# A minibinder for a DUF2846 protein, one mutant at a time

The surface this binder covers is a patch of strands and loops, with a helix at one edge, on a DUF2846 domain-containing protein from Pseudomonadota. It mixes exposed aromatic side chains with charged ones. The 90-residue minibinder meets it with a sheet, several loops and a helix.

Target sequence: MKELDMSNIPRRAALLGLAGFAVLGAGCMTKPLRPANADGTYCYRIGKSYRPKLTCTPGAIPSAQAEAQARDFGGVGDRVTVYLVRKRWGDTGFVIPVSTPGVQTVDTVPETFARLRLAPGAHVLTATWPEGTTSLEVSGKAGDVLVVEVIGQIWAWGSKYRLEPGTIDDARERTRNLRLVADVG

Starting binder: MEIIKAKAREYDENGKLLLRMVMELLKDDDDDDESIIIMYLYNDKDKLIMKQKVDADGYIEVEGGFPEDYREIAKEMYIDLWDEVMKYIR

Predicted complex (target, then binder):
């Protein structure tokens, strides 16, 4: 039986500095960030080496400093902070705009996250892709931090995206190795 | 290639099995860090009538297709199994 846990348990993590270093500690937290392009845009590369596809942000992404600070998932006292986390699995690789009235549209790319600062109260987030649209209402008080997952799903008959509430704990862990592609509001 | 999880759903009418769908989550042989999902659909004669492979990047390969008489039911079975299998993918 193959080890189902070969990718998750740092079997000799207590020996970080020595012979077990390459075998231990290899979890999702050690995966390097994919670099931004020289022009400041970010491209997610999908597909196999023999048929790669790039899905790129339309413009420059936020600074490394903003990205590092955003990974704290902190709120600000007079706003609702909404994090968009774009998942990857089964994703068709489109740039997926997510919009709400009065805020610059966020163009999401697979395996990335974004931060929106909104007024307190209710907002409708709308994601759009070539075959359709979907919406999710979110609401919060001043200082609240909310997570919304952008989830692609491919089927034999087409593709669909969903917006779903997420948790801060899961989002914080997932985004440790992801790029921040927008910081608006 | 190794199967990590497999789930199945059946549809029957009046005690007669009409469709059986199996969805498997596997590690991709071409990319050790990637997984794939393979769906198999069988008719009432246990004949494979559709096979679909999807990788993490959304590349899809399909052989066959959903039977027209049961297309919407097959779609529901697929979505239910997908949701179950996705619990094992972060």
């Amino acid at each position: 039986m193959k080890e189902l846990d070969m990718s998750n348990i740092p079997r000799r993590a207590a020996l970080l500095g020595l012979a077990g270093f390459a075998v231990l500690g290899a979890g999702c937290m050690t995966k390097p960030l994919r670099p931004a392009n020289a022009d400041g845009t970010y491209c997610y590369r999908i597909g196999k080496s023999y048929r790669p596809k790039l899905t790129c942000t339309p413009g420059a992404i936020p600074s490394a400093q903003a990205e590092a600070q955003a990974r704290d998932f902190g709120g600000v006292g007079d706003r609702v902070t909404v994090y968009l986390v774009r998942k990857r699995w089964g994703d068709t690789g489109f740039v997926i705009p997510v919009s709400t009235p009065g805020v610059q549209t966020v163009d999401t790319v697979p395996e990335t996250f974004a931060r929106l600062r909104l007024a307190p109260g209710a907002h409708v987030l709308t994601a759009t892709w070539p075959e359709g649209t979907t919406s999710l209402e979110v609401s919060g008080k001043a200082g609240d931090v909310l997570v919304v997952e952008v989830i692609g799903q491919i089927w034999a008959w087409g593709s669909k995206y969903r917006l779903e509430p997420g948790t801060i704990d899961d989002a914080r862990e997932r985004t440790r190795n992801l790029r921040l592609v927008a910081d608006v509001g | 290639m190794e199967i990590i999880k497999a789930k199945a759903r059946e549809y029957d009418e009046n005690g007669k099995l009409l469709l059986r769908m199996v969805m498997e989550l596997l590690k991709d042989d071409d990319d050790d860090d990637e997984s794939i999902i393979i769906m198999y659909l069988y008719n009432d004669k246990d004949k494979l009538i559709m096979k679909q492979k999807v990788d993490a990047d959304g590349y899809i390969e399909v052989e066959g297709g959903f039977p027209e008489d049961y297309r919407e039911i097959a779609k529901e079975m697929y979505i239910d199994l997908w949701d179950e299998v996705m619990k094992y993918i972060r």

Every structure here, and every gain, loss or tie, is a computational estimate, not a measurement. All mutations are in the binder, and each mutant is compared with the template, the best design up to that point.

## The binder's helix, sheet and tail

Glu61Arg/Lys75Arg is computed to be unfavorable. In the template, strand residue Glu61 has no steady contact with the target, while Lys75, on the helix, lies against target Trp157. The mutant cannot be placed reliably on the target, so neither arginine has contacts to inspect, and neither can be blamed alone.

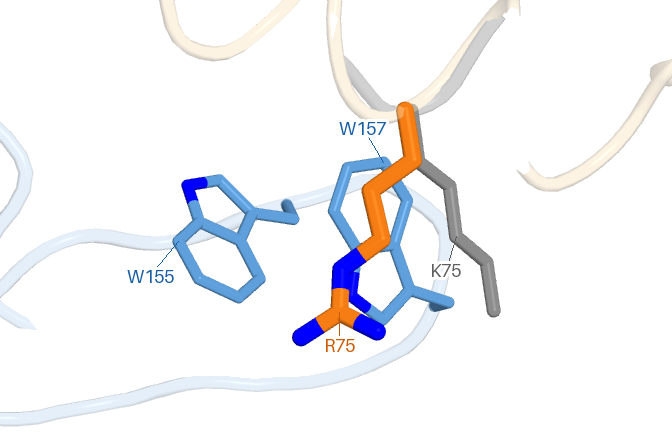
Lys75Arg, overlaid on the template's pose, beside target Trp155 and Trp157, with the old side chain gray, the new one orange and target residues blue. The close-ups each come from a single predicted structure, whose polar contacts are dashed; the text counts only contacts that most of the models share.

The mutant Glu34Arg/Gly58Asp/Ile89Leu is predicted to bind more weakly, and its position on the target is uncertain. It gives up the salt bridge from Glu34 to target Arg88 and reshapes the side chain at 89, which rests on target Trp89. It also adds a charge where Gly58 grazes target Gly90, Asp91 and Ile154. Crowding or repulsion there is plausible, but untested on its own.

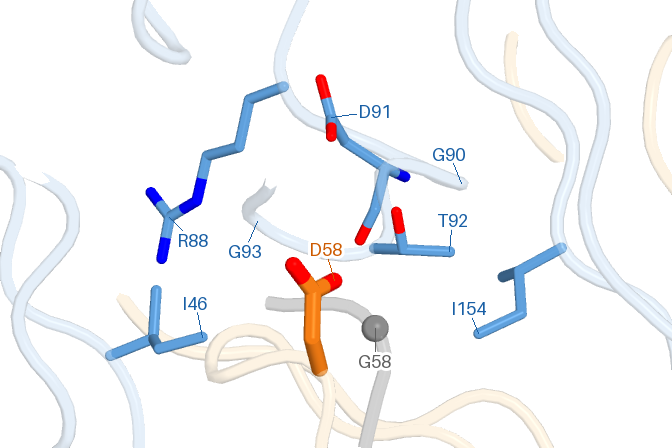
Gly58Asp among target Ile46, Gly90, Asp91, Thr92 and Ile154.

For Lys75Arg/Asp83Asn, the computed effect is unfavorable, with no dependable model of the complex. Besides altering the contact with target Trp157, it neutralizes Asp83, which just reaches target Arg162. Losing that attraction may matter, although the two mutations cannot be separated.

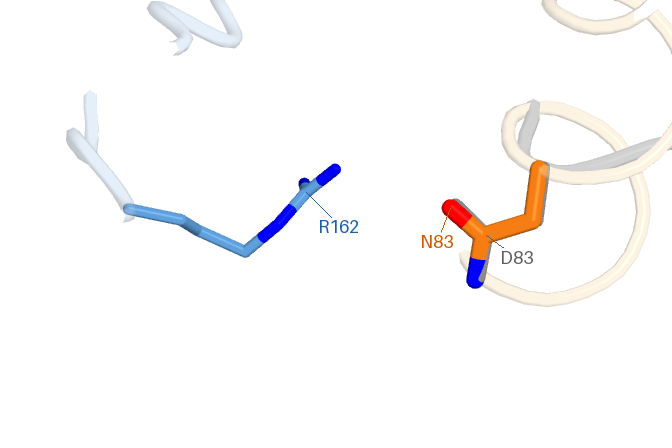
Asp83Asn near target Arg162, overlaid on the template's pose.

Val54Ile/Ile60Leu/Ala74Val is predicted to bind more weakly. In the template's sheet, Val54 touches target Trp89 and Ile154, and Ile60 touches target Ile154 and Trp155. Ala74, on the helix, makes no lasting contact. All three replacements stay hydrophobic, yet no reliable arrangement emerges, which suggests that shape matters at one or more of these sites.

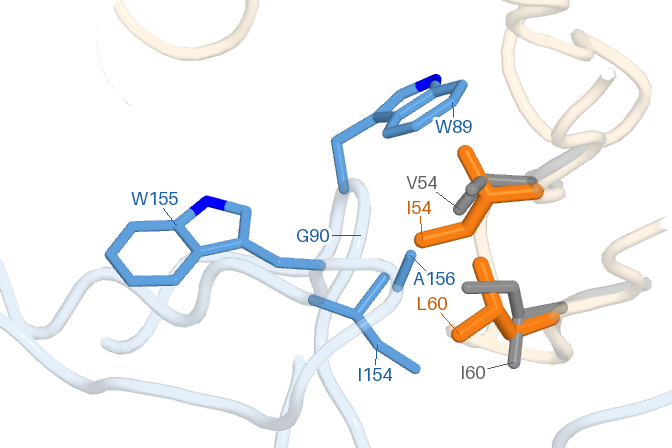
Val54Ile and Ile60Leu, overlaid on the template's pose, with target Trp89, Ile154 and Trp155.

Lys75Gln/Arg90Gln is computed to be unfavorable and leaves the binder's placement unresolved. The template's last residue, Arg90, forms salt bridges with Asp170 and Glu173 on a target helix. Glutamine cannot form these, a possible cost, though the simultaneous change beside target Trp157 may also contribute.

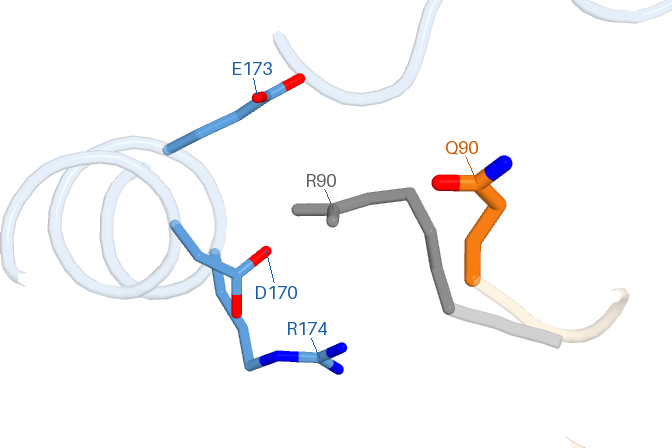
Arg90Gln, overlaid on the template's pose, near target Asp170, Glu173 and Arg174.

## Between target Trp89 and Trp157

Glu34Arg/Lys75Asp is predicted to bind more tightly and becomes the template. Where Lys75 leaned on target Trp157, Asp75 hydrogen-bonds to both Trp155 and Trp157 and nestles against Trp155. A carboxylate is a good partner for the NH of a tryptophan ring. Arg34 loses the salt bridge to target Arg88 and only brushes target Met29.

The binder also shifts. Its Met39 and Met50 reach target Trp157, and the backbone of its Asp32 bonds to target Trp89, while Ser35 loses a hydrogen bond and Asp57 a salt bridge. The gain may owe as much to this repositioning as to either new side chain.

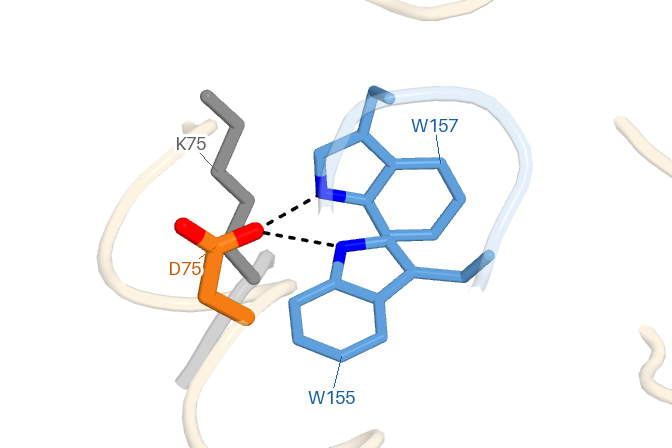
Lys75Asp beside target Trp155 and Trp157, with the old binder overlaid on the new pose.

On its own, Val54Ile is computed to be favorable, and it is carried forward. In the current template Val54 touches target Trp89, whereas Ile54 meets target Ile154. Binder Pro67 also gains a contact with target Trp157. The extra carbon probably fills this hydrophobic space better. The same mutation was part of an unfavorable triple mutant, so a group's result is a poor guide to each member.

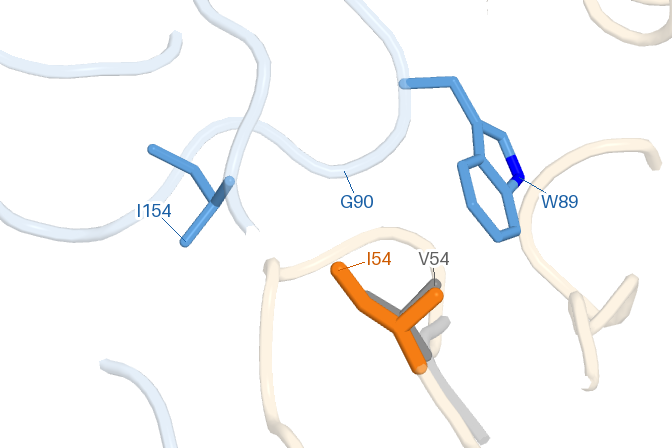
Val54Ile with target Trp89, Gly90 and Ile154.

Ile54Val/Asp75Lys/Ile79Lys is predicted to bind much more weakly, and no trustworthy complex is found. It reverses the last gain, removes Asp75's hydrogen bonds and puts a charge on the helix where Ile79 lay against target Gln153, Trp155 and Lys160. The two new lysines near Lys160 could add repulsion to the lost packing.

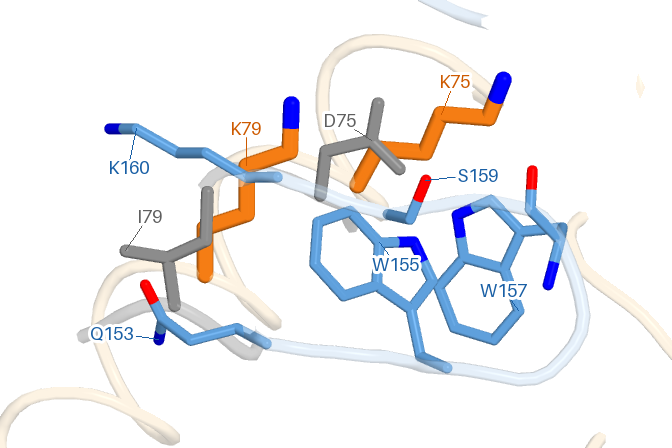
Ile79Lys and Asp75Lys, overlaid on the template's pose, with target Gln153, Trp155, Trp157 and Lys160.

## The acidic loop, the sheet and the helix face

Asp33Glu is computed to be neutral, so the template stays. Asp33, in an acidic binder loop, pairs with target Lys31. The longer glutamate keeps that salt bridge and adds one to target Lys87, but it also approaches the like-charged target Glu111, and binder Pro67 loses touch with target Trp157. These effects may simply cancel.

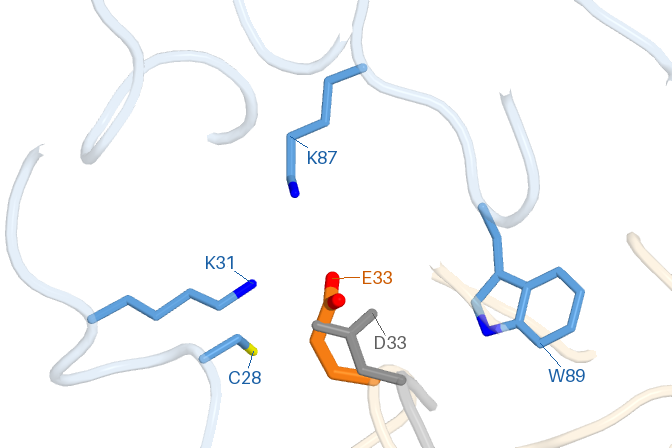
Asp33Glu near target Lys31, Lys87 and Trp89.

With Ala8Lys/Ile37Met/Asp75Arg, the binder is predicted to bind much more tightly, and this becomes the template. Position 8 has no steady target contact before or after. Met37 takes over Ile37's contact with target Trp89, and its flexible chain may follow the ring more closely. Arg75 gives up the aspartate's hydrogen bonds but still lies against target Trp155, despite the nearby positive charge of target Lys160.

As the binder resettles, its Ile54 reaches target Trp89 and its Asp33 bridges to target Lys87, while its Asp57 nears the like charge of target Glu111. No single mutation can take the credit. Arg75 also appeared in two unfavorable mutants, so its value may depend on its surroundings.

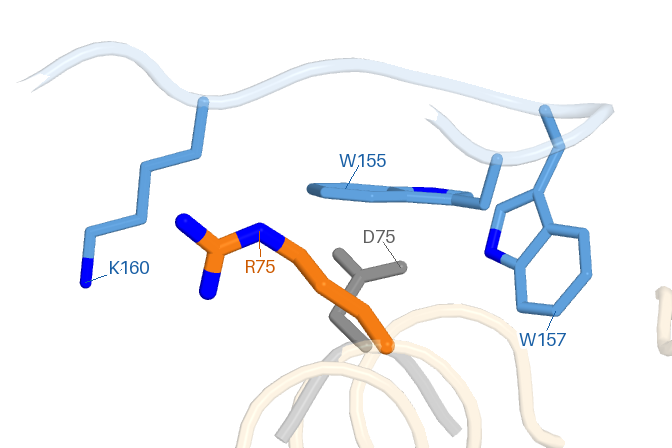
Asp75Arg with target Trp155, Trp157 and Lys160.

## Around target Trp157

The single mutation Arg71Gln is computed to be unfavorable. On the binder's helix, Arg71 lies against target Trp157 and makes hydrogen bonds with it that involve the backbone of each residue. Gln71 keeps the packing but loses the bonds. The binder moves, and its Tyr59 leaves target Gly47. Arginine's reach and hydrogen-bond donors appear to help hold this loop.

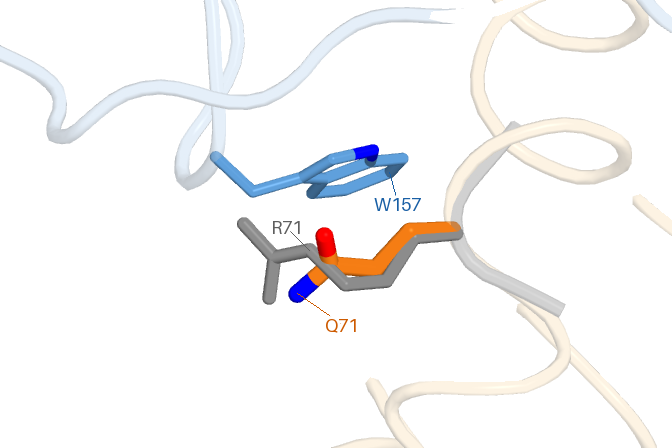
Arg71Gln beside target Trp157, with the old binder overlaid on the new pose.

Pro67Asn leaves predicted binding about the same and is not kept. The loop proline touches target Trp157, while the asparagine finds no steady partner. Binder Asp83 loses a salt bridge to target Arg162, but binder Gly58 and Val62 gain contacts with target Thr92 and Ala156, respectively. The proline's contact seems dispensable.

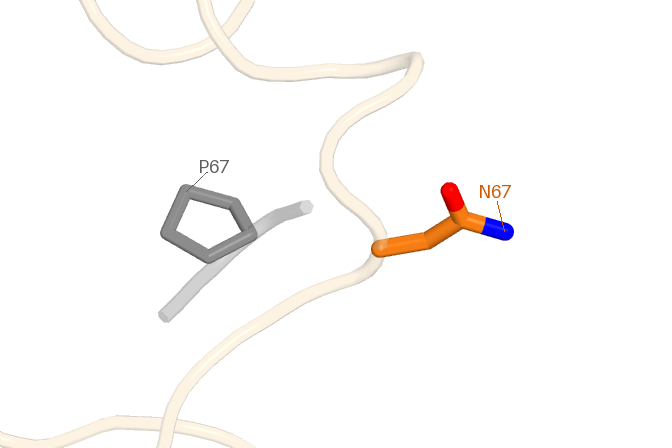
Pro67Asn, with the old binder overlaid on the new pose and no target residue close enough to draw.

Met50Phe/Pro67Asn is computed to be strongly unfavorable. Since Pro67Asn alone is neutral, suspicion falls on Phe50. Like the methionine, it touches target Trp157, but elsewhere binder Asp33 loses its bridge to target Lys87 and binder Gly58 its backbone bond to target Asp91. A rigid ring may fit this strand position less well than a flexible chain, though the local contacts do not show why.

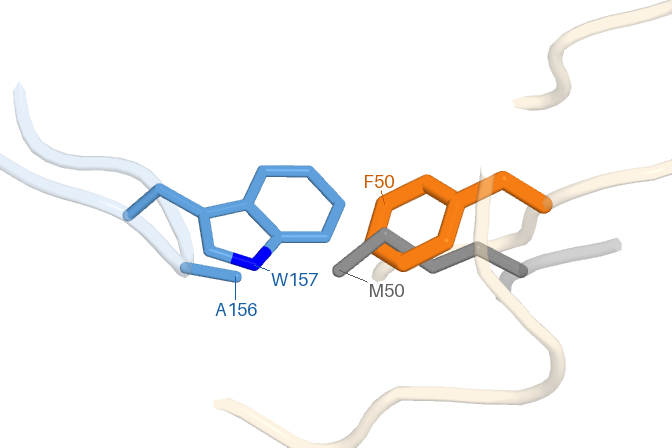
Met50Phe beside target Ala156 and Trp157.

## Along the target's Trp89 loop

Gly58Met/Arg75Trp/Arg90Gln is predicted to bind far more weakly. Met58 touches target Ile46, Trp89, Gly90 and Ile154, but the glycine's backbone hydrogen bond to target Asp91 is gone. Trp75 lies against target Trp155 and Lys160, and Gln90 hydrogen-bonds to target Arg174 while losing the salt bridge to Asp170. The binder shifts, breaking the links from its Asp32 and Asp33 to target Trp89, Lys31 and Lys87. The added bulk seems to displace more useful interactions than it creates.

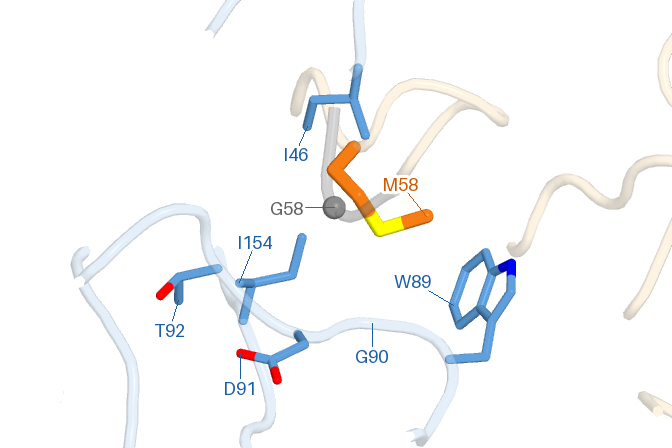
Gly58Met among target Ile46, Trp89, Gly90, Asp91 and Ile154.

For Ser35Asp, the computed effect is strongly unfavorable. Ser35 sits against target Trp89, which the aspartate hardly reaches. The binder moves, and its Asp32, Asp33 and Ala56 lose polar links to target Trp89, Lys87 and Gly90, respectively. A carboxylate is costly to bury against an aromatic face, and another negative charge may also unsettle this already acidic loop.

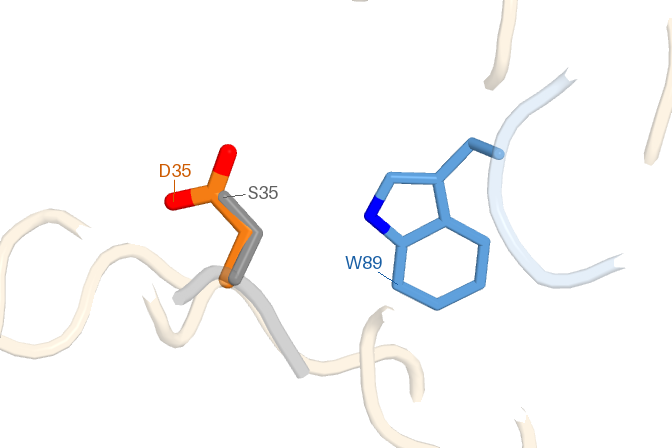
Ser35Asp beside target Trp89.

The mutant Gly58Asn/Arg71Ile is predicted to bind much more weakly and has no reliable placement. It adds a side chain where Gly58 bonds to the backbone of target Asp91, and it removes the arginine that holds target Trp157. Earlier results make both mutations suspect, but their shares are unknown.

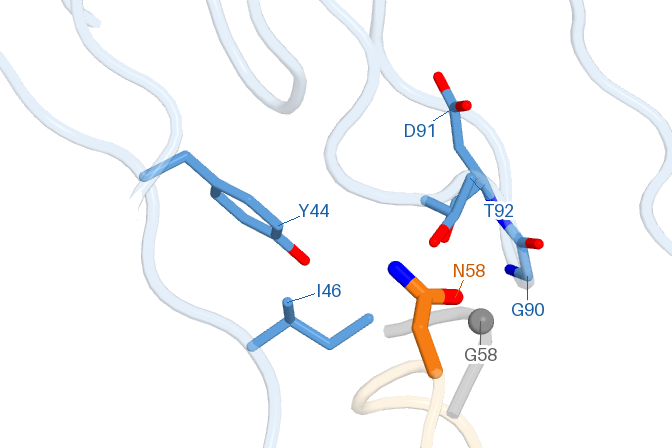
Gly58Asn, overlaid on the template's pose, among target Tyr44, Ile46, Gly90 and Asp91.

## What this surface asks of a binder

The best design overall carries Ala8Lys/Glu34Arg/Ile37Met/Val54Ile/Lys75Arg. It is predicted to bind much more tightly than the starting binder, with a confidently modelled interface.

Final binder: MEIIKAKKREYDENGKLLLRMVMELLKDDDDDDRSIMIMYLYNDKDKLIMKQKIDADGYIEVEGGFPEDYREIAREMYIDLWDEVMKYIR

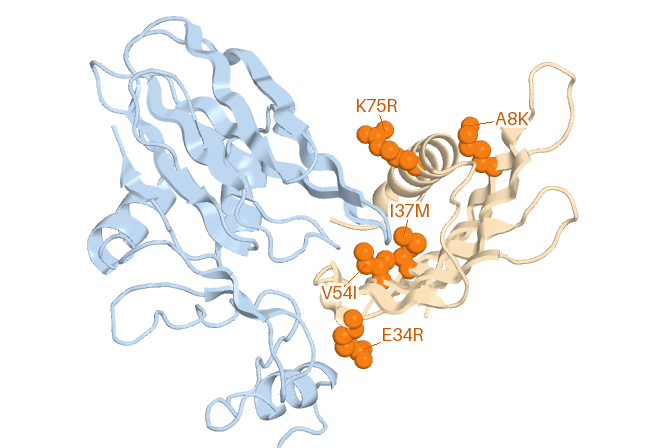
The final complex, with the target pale blue, the binder pale orange and side chains that differ from the start as orange spheres.

The predictions favor close, largely hydrophobic cover for three target tryptophans. Trp89 is surrounded by binder Ser35, Met37, Ile54, Ala56, Trp82, Met86 and Ile89. Target Ile154 and Trp155 meet binder Ile60 and Tyr78, with Arg75 and Ile79 also on Trp155. Target Trp157 is held chiefly by binder Met39, Met50 and Arg71.

Single mutations give the clearest preferences: isoleucine over valine at binder position 54, small neutral serine over aspartate at 35, and arginine over glutamine at 71. Flexible methionine also looks better than phenylalanine at 50. Positions 33 and 67 tolerate the changes tried, while 75 accepts either aspartate or arginine in a suitable setting.

At the rim, the model pairs binder Asp33 with target Lys31 and Lys87, binder Asp83 with target Arg162, and binder Arg90 with target Asp170. On the weaker evidence of combined mutations, the predictions favor keeping Gly58, Ile79 and Arg90. That means avoiding a side chain against the target's backbone at 58, a positive charge at 79 and the loss of one at 90.